An aspartate on a helix of the target, a PsbP C-terminal domain-containing protein from Candidatus Coatesbacteria, sits in the middle of the site, flanked by lysines and close to an alanine and a leucine. The binder is a nanobody (VHH). All structures and binding effects described here are computed, not measured.

Target sequence: MRKALLILSALVLAASATTTGGGATGPTFSATIGGVAVDVVLPNEDWSKGTVSLNKFTINGPSSVIITVTPLTSAVGLDTTDMDALCKDKLAEKANAATTGTKVVVDKNSAGVTYALRSYESGGNVYFVGVSGTGTCGVMFYAKVPTAQKTSVQNALKSILGVVALSK

Starting binder: QVQLVESGGGLVQAGGSLRLSCAASGSIFSSAFAGWYRQAPGKQRELVATIYSGDAAEYADSVKGRFTISRDNAKNTVYLQMNSLKPEDTAVYYCRHFIDDDGLYGFYWGQGTQVTVSS

Computed backbone of the complex, before any changes:
Amino acid sequence: MRKALLILSALVLAASATTTGGGATGPTFSATIGGVAVDVVLPNEDWSKGTVSLNKFTINGPSSVIITVTPLTSAVGLDTTDMDALCKDKLAEKANAATTGTKVVVDKNSAGVTYALRSYESGGNVYFVGVSGTGTCGVMFYAKVPTAQKTSVQNALKSILGVVALSK
Amino acid sequence: QVQLVESGGGLVQAGGSLRLSCAASGSIFSSAFAGWYRQAPGKQRELVATIYSGDAAEYADSVKGRFTISRDNAKNTVYLQMNSLKPEDTAVYYCRHFIDDDGLYGFYWGQGTQVTVSS
């Protein structure tokens, strides 16, 4: 009851932010990790803010999907090639395989944040790694999900990365 | 805390070989990706080779088939074997390590080592 009312109040205040386009229309929240303020717009009400700690927060999705978000300790001078290389490396590490994955997107979002997203499918699972940065700060997104959820999670990550804002 | 020590540069005649090494030191150092970049006089720094977790490697087109990146995780060292060297390979070579320190990620650069290929 009080949680739903607070959510509705936050949703109403965020309605003006969702009128700028970009596709994301769901709940909003902010978290600070590693000194980086991260402003998130979720795809819809089936997604929610998870746990938050000093150096990590999570985003919860349908069917127990968890996206983990961590800060980059150094993002100064990182360009889109560096962000894509981080995606390649983390996928290889997480999948324990000689892979660079499949490019999903490399772009600049509506808040001026550059980002990369890659996926790798193996063993009935899909690994996703996304990296976002401003040239002075950055964060990494990670999820491992069953293959049946590939499209849903890929679309959610594209939506989130497409509007996420970072400040330090 | 992490420091990168590069070695193996020098003067070599065209057609020759060099092996560059980049040893990372520090109290905590987990397996991560690493790469070699080079910068020739008057030019922008360019990526030469990258080695990722799981030992996948990528190369600039200009060095494919001649250069090989490898690593020894027990020694925290990344190598660049450079064969069939050409004068256009003359540059300062920089190693770069990405380190995953218990979920906090960081990038580190070496100070560079000169490679000069005489014709």

Numbering is sequential along each chain, with no antibody scheme. That aspartate is the target's Asp89, on a helical stretch running from Asp82 to Glu93, with a loop at Asn96 to Thr100 beyond it. The nanobody meets the site with all three CDR loops. Each variant is built on the current lead, the best design so far, and compared with it.

## Variant 1: position 53

The complex with the binder bearing p.Ser53Asp is likely looser than with the starting design. In CDR2, Ser53 hydrogen-bonds to the target's Asp89 through both backbone and side chain, and lies against Ala92 and Glu93. The variant has no reliable pose, plausibly because it brings a negative charge up to two acidic residues.

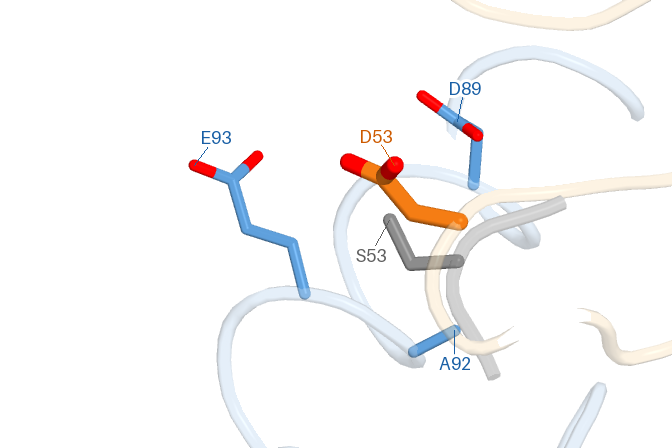
p.Ser53Asp beside the target's Asp89, Ala92 and Glu93, with the old side chain gray, the new one orange and target residues blue. These views use one predicted model apiece and draw its polar contacts as dashes; only those that persist from model to model count as bonds in the text.

## Variant 2: position 33

p.Phe33Arg is predicted to weaken binding greatly. Phe33, in CDR1, rests on the target's Ala85, Leu86 and Asp89. Arginine could in principle pair with that aspartate, but no dependable pose emerges. A flexible, charged chain probably substitutes poorly for a flat ring on this largely nonpolar patch.

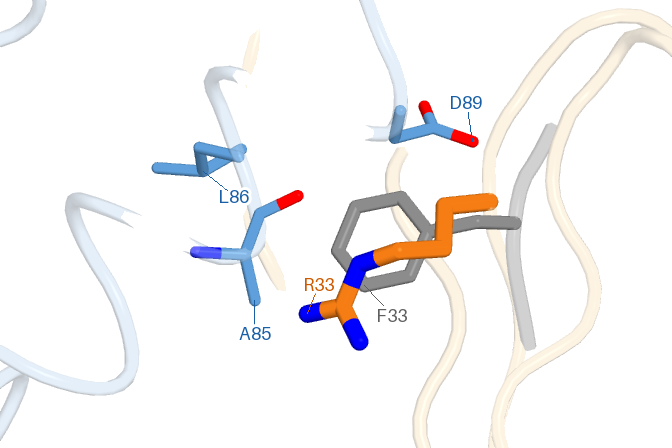
p.Phe33Arg with the target's Ala85, Leu86 and Asp89.

## Variant 3: positions 54 and 98

p.Gly54Val/p.Phe98Glu yields a binder expected to grip the target far less firmly. In the lead, Gly54 of CDR2 only grazes the target's Ala97 and Ala98, while Phe98 of CDR3 covers the target's Leu86. The variant's placement is uncertain. A charge against leucine is a plausible cost, but the two mutations cannot be separated.

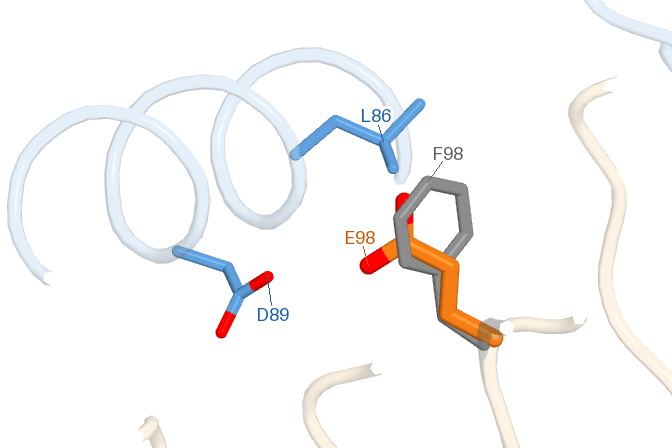
p.Phe98Glu, laid onto the earlier design's pose, with the target's Leu86 and Asp89.

## Variant 4: position 33

With p.Phe33Glu present, the binder's predicted hold loosens sharply. Again the model finds no settled pose. Glutamate removes the ring from the target's Ala85 and Leu86 and would put a like charge next to Asp89. Neither sign of charge appears to suit this position.

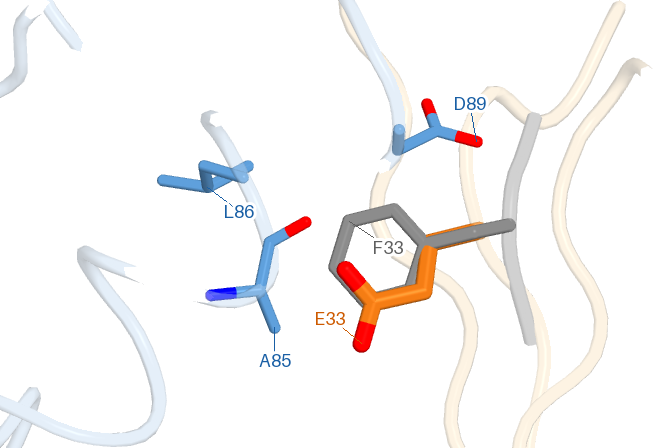
p.Phe33Glu, laid onto the earlier design's pose, with the target's Ala85, Leu86 and Asp89.

## Variant 5: position 53

The complex bearing p.Ser53Tyr is likely tighter, and this variant becomes the current lead. Tyr53 gives up serine's side-chain bond to the target's Asp89, keeps the backbone bond and the packing on Ala92 and Glu93, and reaches Asn96 with a new hydrogen bond.

The pose also shifts. The binder's Asp100 moves away from the like-charged Glu93, while its Leu104 loses contact with the target's Thr73 and its Tyr105 loses a backbone-to-backbone bond there. The gain may come from the longer reach, the eased repulsion or both.

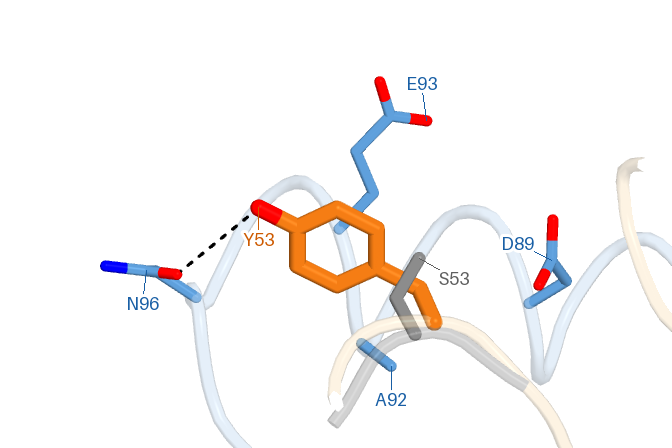
p.Ser53Tyr with the target's Asp89, Ala92, Glu93 and Asn96.

## Variant 6: positions 52 and 53

p.Tyr52Phe/p.Tyr53Ile weakens computed binding severely. In the lead, Tyr52 of CDR2 spans the target's Ala85, Lys88, Asp89 and Thr100, with Tyr53 alongside. The variant removes both hydroxyls and one ring, and cannot be placed with confidence. This partly charged surface may prefer rings with polar tips, though either mutation could be responsible.

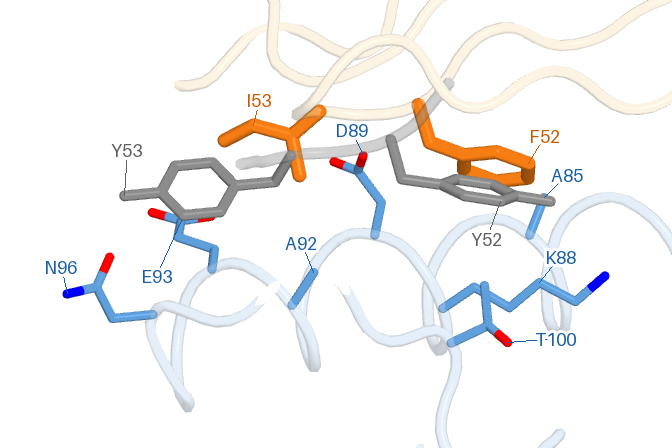
p.Tyr52Phe/p.Tyr53Ile with the target's Ala85, Lys88, Asp89, Ala92, Glu93, Asn96 and Thr100.

## Variant 7: position 54

p.Gly54Leu gives a binder predicted to grip far more firmly, and it joins Tyr53 in the current lead. Where glycine only brushes the target's Ala98, leucine lies against Asn96, Ala97 and Ala98. The binder's Tyr105 also gains packing against the target's Thr73. Leucine probably fills vacant space beside the alanine-rich loop, burying nonpolar surface.

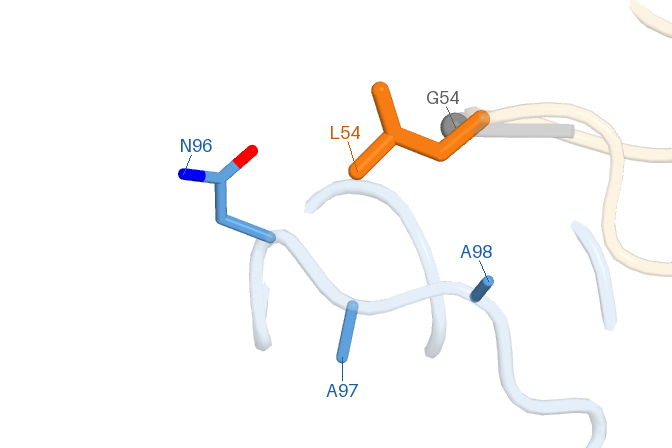
p.Gly54Leu with the target's Asn96, Ala97 and Ala98.

## Variant 8: positions 53 and 58

Once p.Tyr53Thr/p.Glu58Asp is present, the hold is expected to loosen. Thr53 bonds to the target's Asp89 much as serine did and still meets Ala92 and Glu93, but loses the bond to Asn96. Asp58, in CDR2, keeps the salt bridge to the target's Lys88 and drops the contact with Thr100. Both side chains are shorter, and this variant alone cannot say which matters.

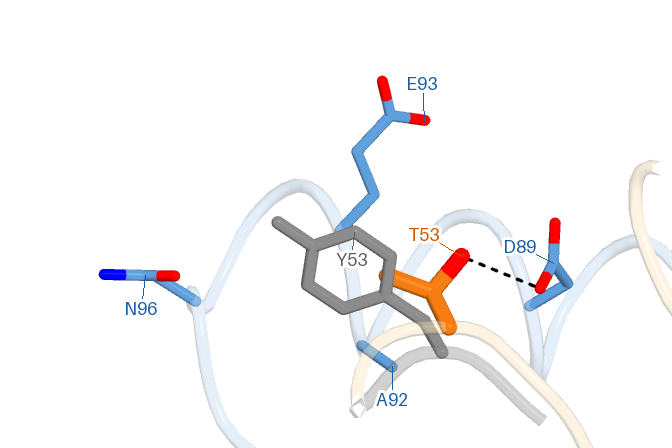
p.Tyr53Thr with the target's Asp89, Ala92, Glu93 and Asn96.

## Variant 9: positions 33 and 107

The complex bearing p.Phe33Leu/p.Phe107Leu is likely much looser. Leu33 touches the same target residues as the ring did: Ala85, Leu86 and Asp89. In CDR3, Leu107 keeps the target's Leu78 but loses Asp82.

Elsewhere, the binder's Phe98 and Asp100 leave the target's Ser74, and its Ala56 leaves Thr99. The binder's Tyr105 gains contacts with Ser74 and Lys90, but its Asp100 returns near the like-charged Glu93. Leucine may supply too little flat surface at one or both positions.

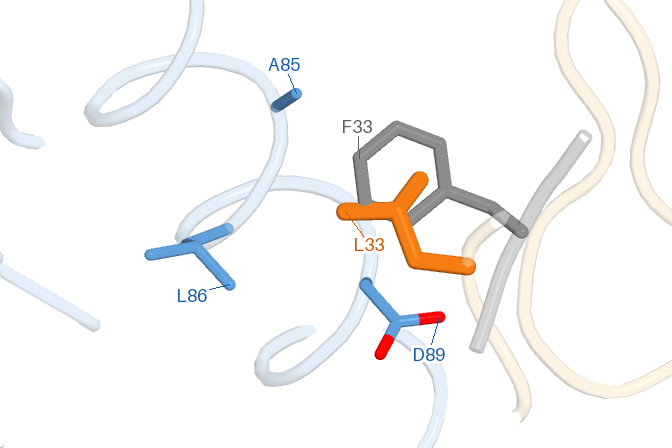
p.Phe33Leu with the target's Ala85, Leu86 and Asp89.

## Variant 10: position 58

p.Glu58Asp alone leaves predicted binding about as it is, and the lead keeps Glu58. Aspartate preserves the packing and salt bridge with the target's Lys88, while losing Thr100 seems to cost little. Either acid evidently reaches the lysine, which points to Thr53 as the main liability in variant 8.

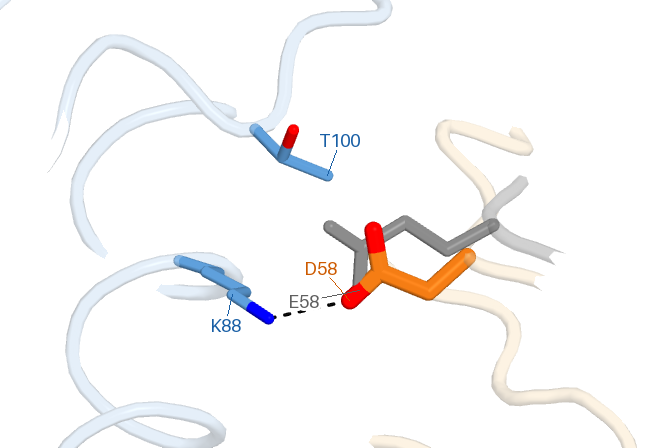
p.Glu58Asp with the target's Lys88 and Thr100.

## Variant 11: positions 101 and 102

p.Asp101Arg/p.Asp102Arg yields a binder expected to grip more firmly, and both arginines pass into the current lead. Neither CDR3 position makes a lasting contact before or after, and the binder's Phe98 loses its packing on the target's Leu86. The contacts do not explain the gain. Trading negative for positive charge may help at a distance, given the target's Asp82, Asp89 and Glu93.

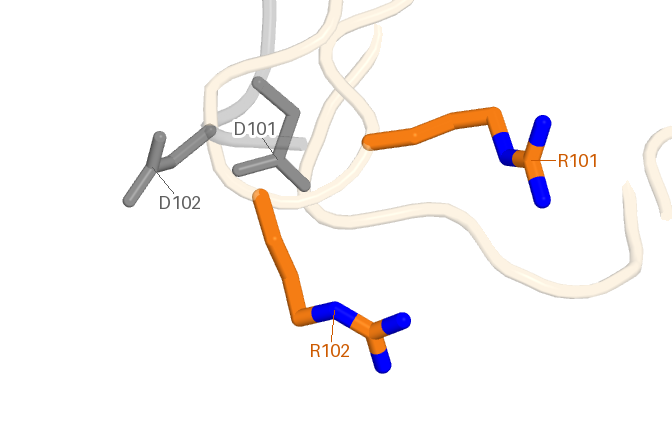
p.Asp101Arg/p.Asp102Arg, with the old binder laid onto the new pose and no target residue close enough to draw.

## Variant 12: positions 33 and 98

With p.Phe33Gly/p.Phe98Trp, the modelled hold slackens greatly. Gly33 has no stable contact, leaving the target's Ala85 and Leu86 without their ring. Trp98 gives up the target's Ser74 and only skims Asp89, while the binder's Glu58 gains a hydrogen bond to the target's Thr100. The larger ring does not appear to fill the vacancy, although the blame cannot be divided.

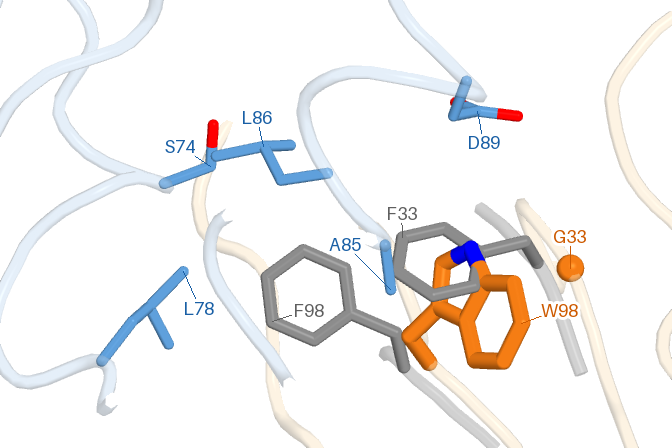
p.Phe33Gly/p.Phe98Trp with the target's Ser74, Leu78, Ala85, Leu86 and Asp89.

## Variant 13: positions 53 and 54

The complex bearing p.Tyr53His/p.Leu54Phe is likely far looser. His53 retains tyrosine's contacts and adds packing and a side-chain hydrogen bond at the target's Asp89. Phe54 extends from the target's Asn96 and Ala97 to Ala92 and Ala98, and the binder's Phe98 regains Leu86. These added contacts do not account for the loss. Crowding or a poorly buried histidine is possible, but neither mutation is tested alone.

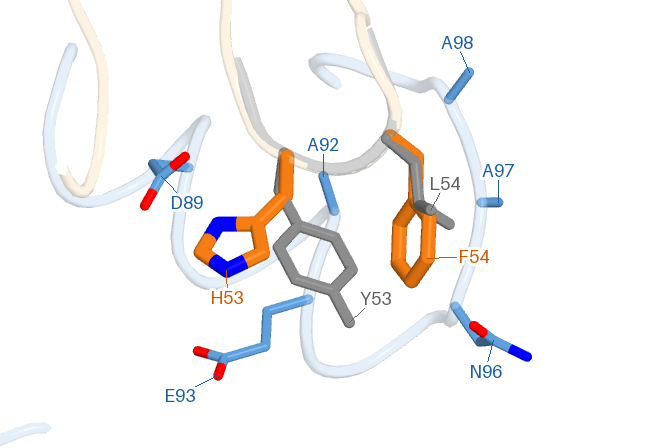
p.Tyr53His/p.Leu54Phe with the target's Asp89, Ala92, Glu93, Asn96, Ala97 and Ala98.

## Variant 14: position 56

p.Ala56Gly is predicted to weaken binding substantially. Ala56, in CDR2, nestles against the target's Ala98 and Thr99, whereas glycine hardly reaches Ala98. A new bond from the binder's Glu58 to the target's Thr100 does not compensate. The methyl group probably fills a small gap, and glycine may also make the loop more flexible.

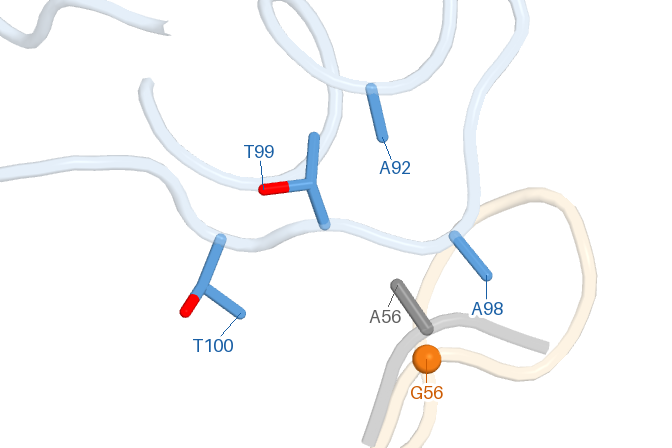
p.Ala56Gly with the target's Ala92, Ala98, Thr99 and Thr100.

## Variant 15: position 107

p.Phe107Leu gives a binder expected to grip less firmly. Phenylalanine spans the target's Leu78 and Asp82, while leucine here meets only Asp82. The binder's Phe98 picks up Leu78, and its Phe33 loses Asp89. Leucine seems too small to cover both. The loss is milder than in variant 9, hinting that Leu33 contributed there, though the leads differ.

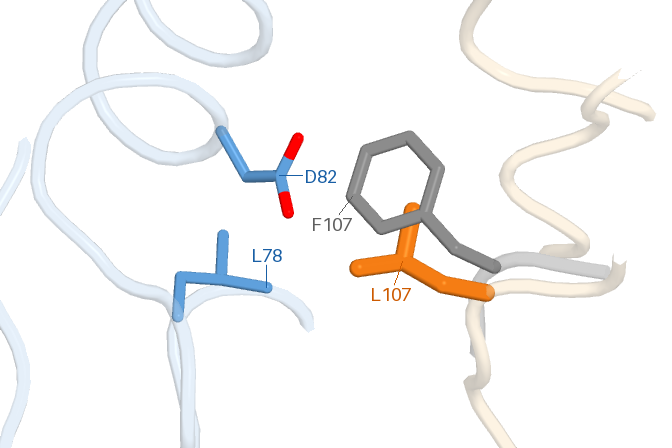
p.Phe107Leu with the target's Leu78 and Asp82.

## Variant 16: position 33

When p.Phe33Tyr is present, the predicted hold loosens greatly. Tyrosine keeps the packing on the target's Ala85, Leu86 and Asp89 and adds a hydrogen bond to the backbone of Asp82. The binder's Glu58 also bonds to the target's Thr100. The contacts offer no clear cause. The position may fit phenylalanine so closely that a hydroxyl costs more in crowding or lost hydration than its bond repays.

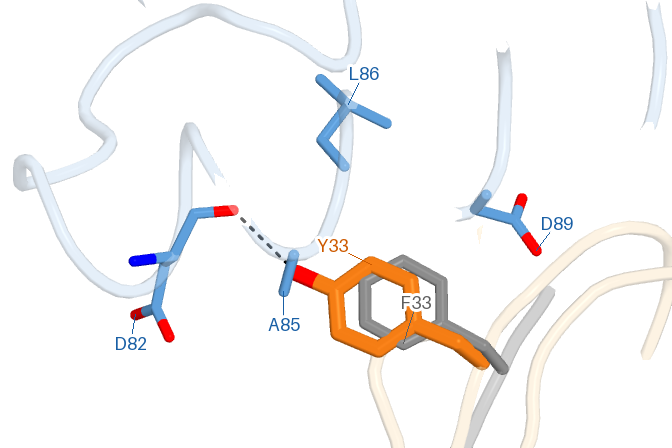
p.Phe33Tyr with the target's Asp82, Ala85, Leu86 and Asp89.

## Variant 17: position 105

The complex bearing p.Tyr105Leu is likely looser. Tyr105, in CDR3, lies against the target's Ser74, and leucine touches both Ser74 and Thr73. The wider contact leaves the loss unexplained, though a ring with a hydroxyl may better suit these polar residues.

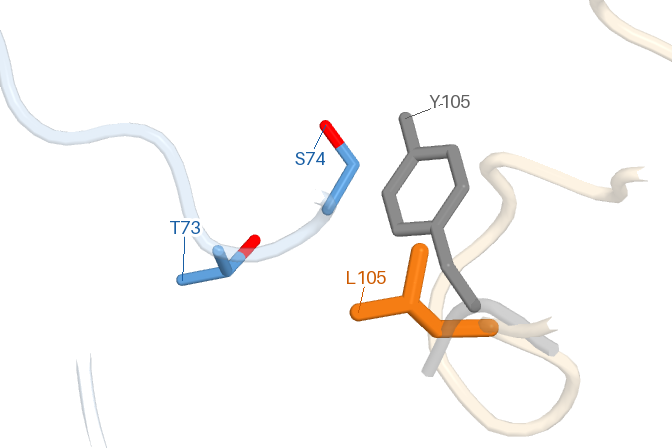
p.Tyr105Leu with the target's Thr73 and Ser74.

## What the predictions favor

The best design overall is variant 11, carrying p.Ser53Tyr/p.Gly54Leu/p.Asp101Arg/p.Asp102Arg. It is predicted to bind far better than the start, with a confidently modelled interface.

Final binder: QVQLVESGGGLVQAGGSLRLSCAASGSIFSSAFAGWYRQAPGKQRELVATIYYLDAAEYADSVKGRFTISRDNAKNTVYLQMNSLKPEDTAVYYCRHFIDRRGLYGFYWGQGTQVTVSS

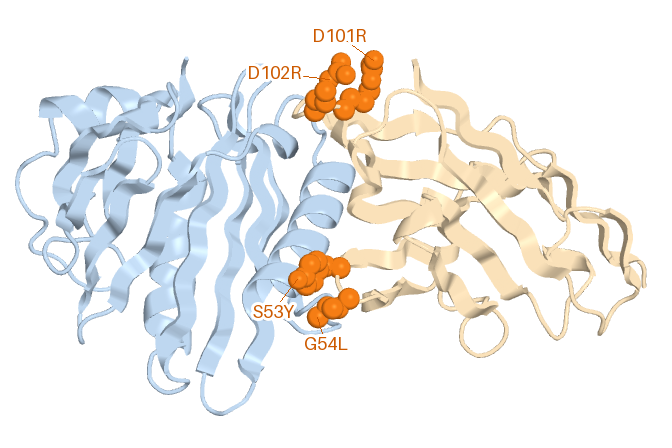
The final complex, with the target pale blue, the binder pale orange and side chains that differ from the start as orange spheres.

The predictions favor nonpolar and aromatic cover along the target's helix and the adjoining loop. The binder's position 33 wants phenylalanine over Ala85, Leu86 and Asp89, and every variant replacing it fares far worse. In CDR2, the preferred set is Tyr52 across the helix, Tyr53 against the target's Ala92 and Glu93 with its backbone bonded to Asp89, and Leu54 and Ala56 against the target's Asn96 to Thr99.

In CDR3, the binder's Tyr105 and Phe107 are favored over leucine, at the target's Ser74 and at Leu78 and Asp82, respectively. Its Phe98 also meets Ser74, but is never changed alone. Either acid at binder position 58 pairs with the target's Lys88, and the binder's Arg96, never varied, pairs with Asp82. Arginines at binder positions 101 and 102 are jointly preferred to aspartates.

The predictions argue against acidic side chains facing the target's Asp89 and Glu93, a charge or hydroxyl at binder position 33, and glycine at 54 or 56, where a side chain can fill space. Extra contacts or hydrogen bonds alone are no assurance of tighter predicted binding.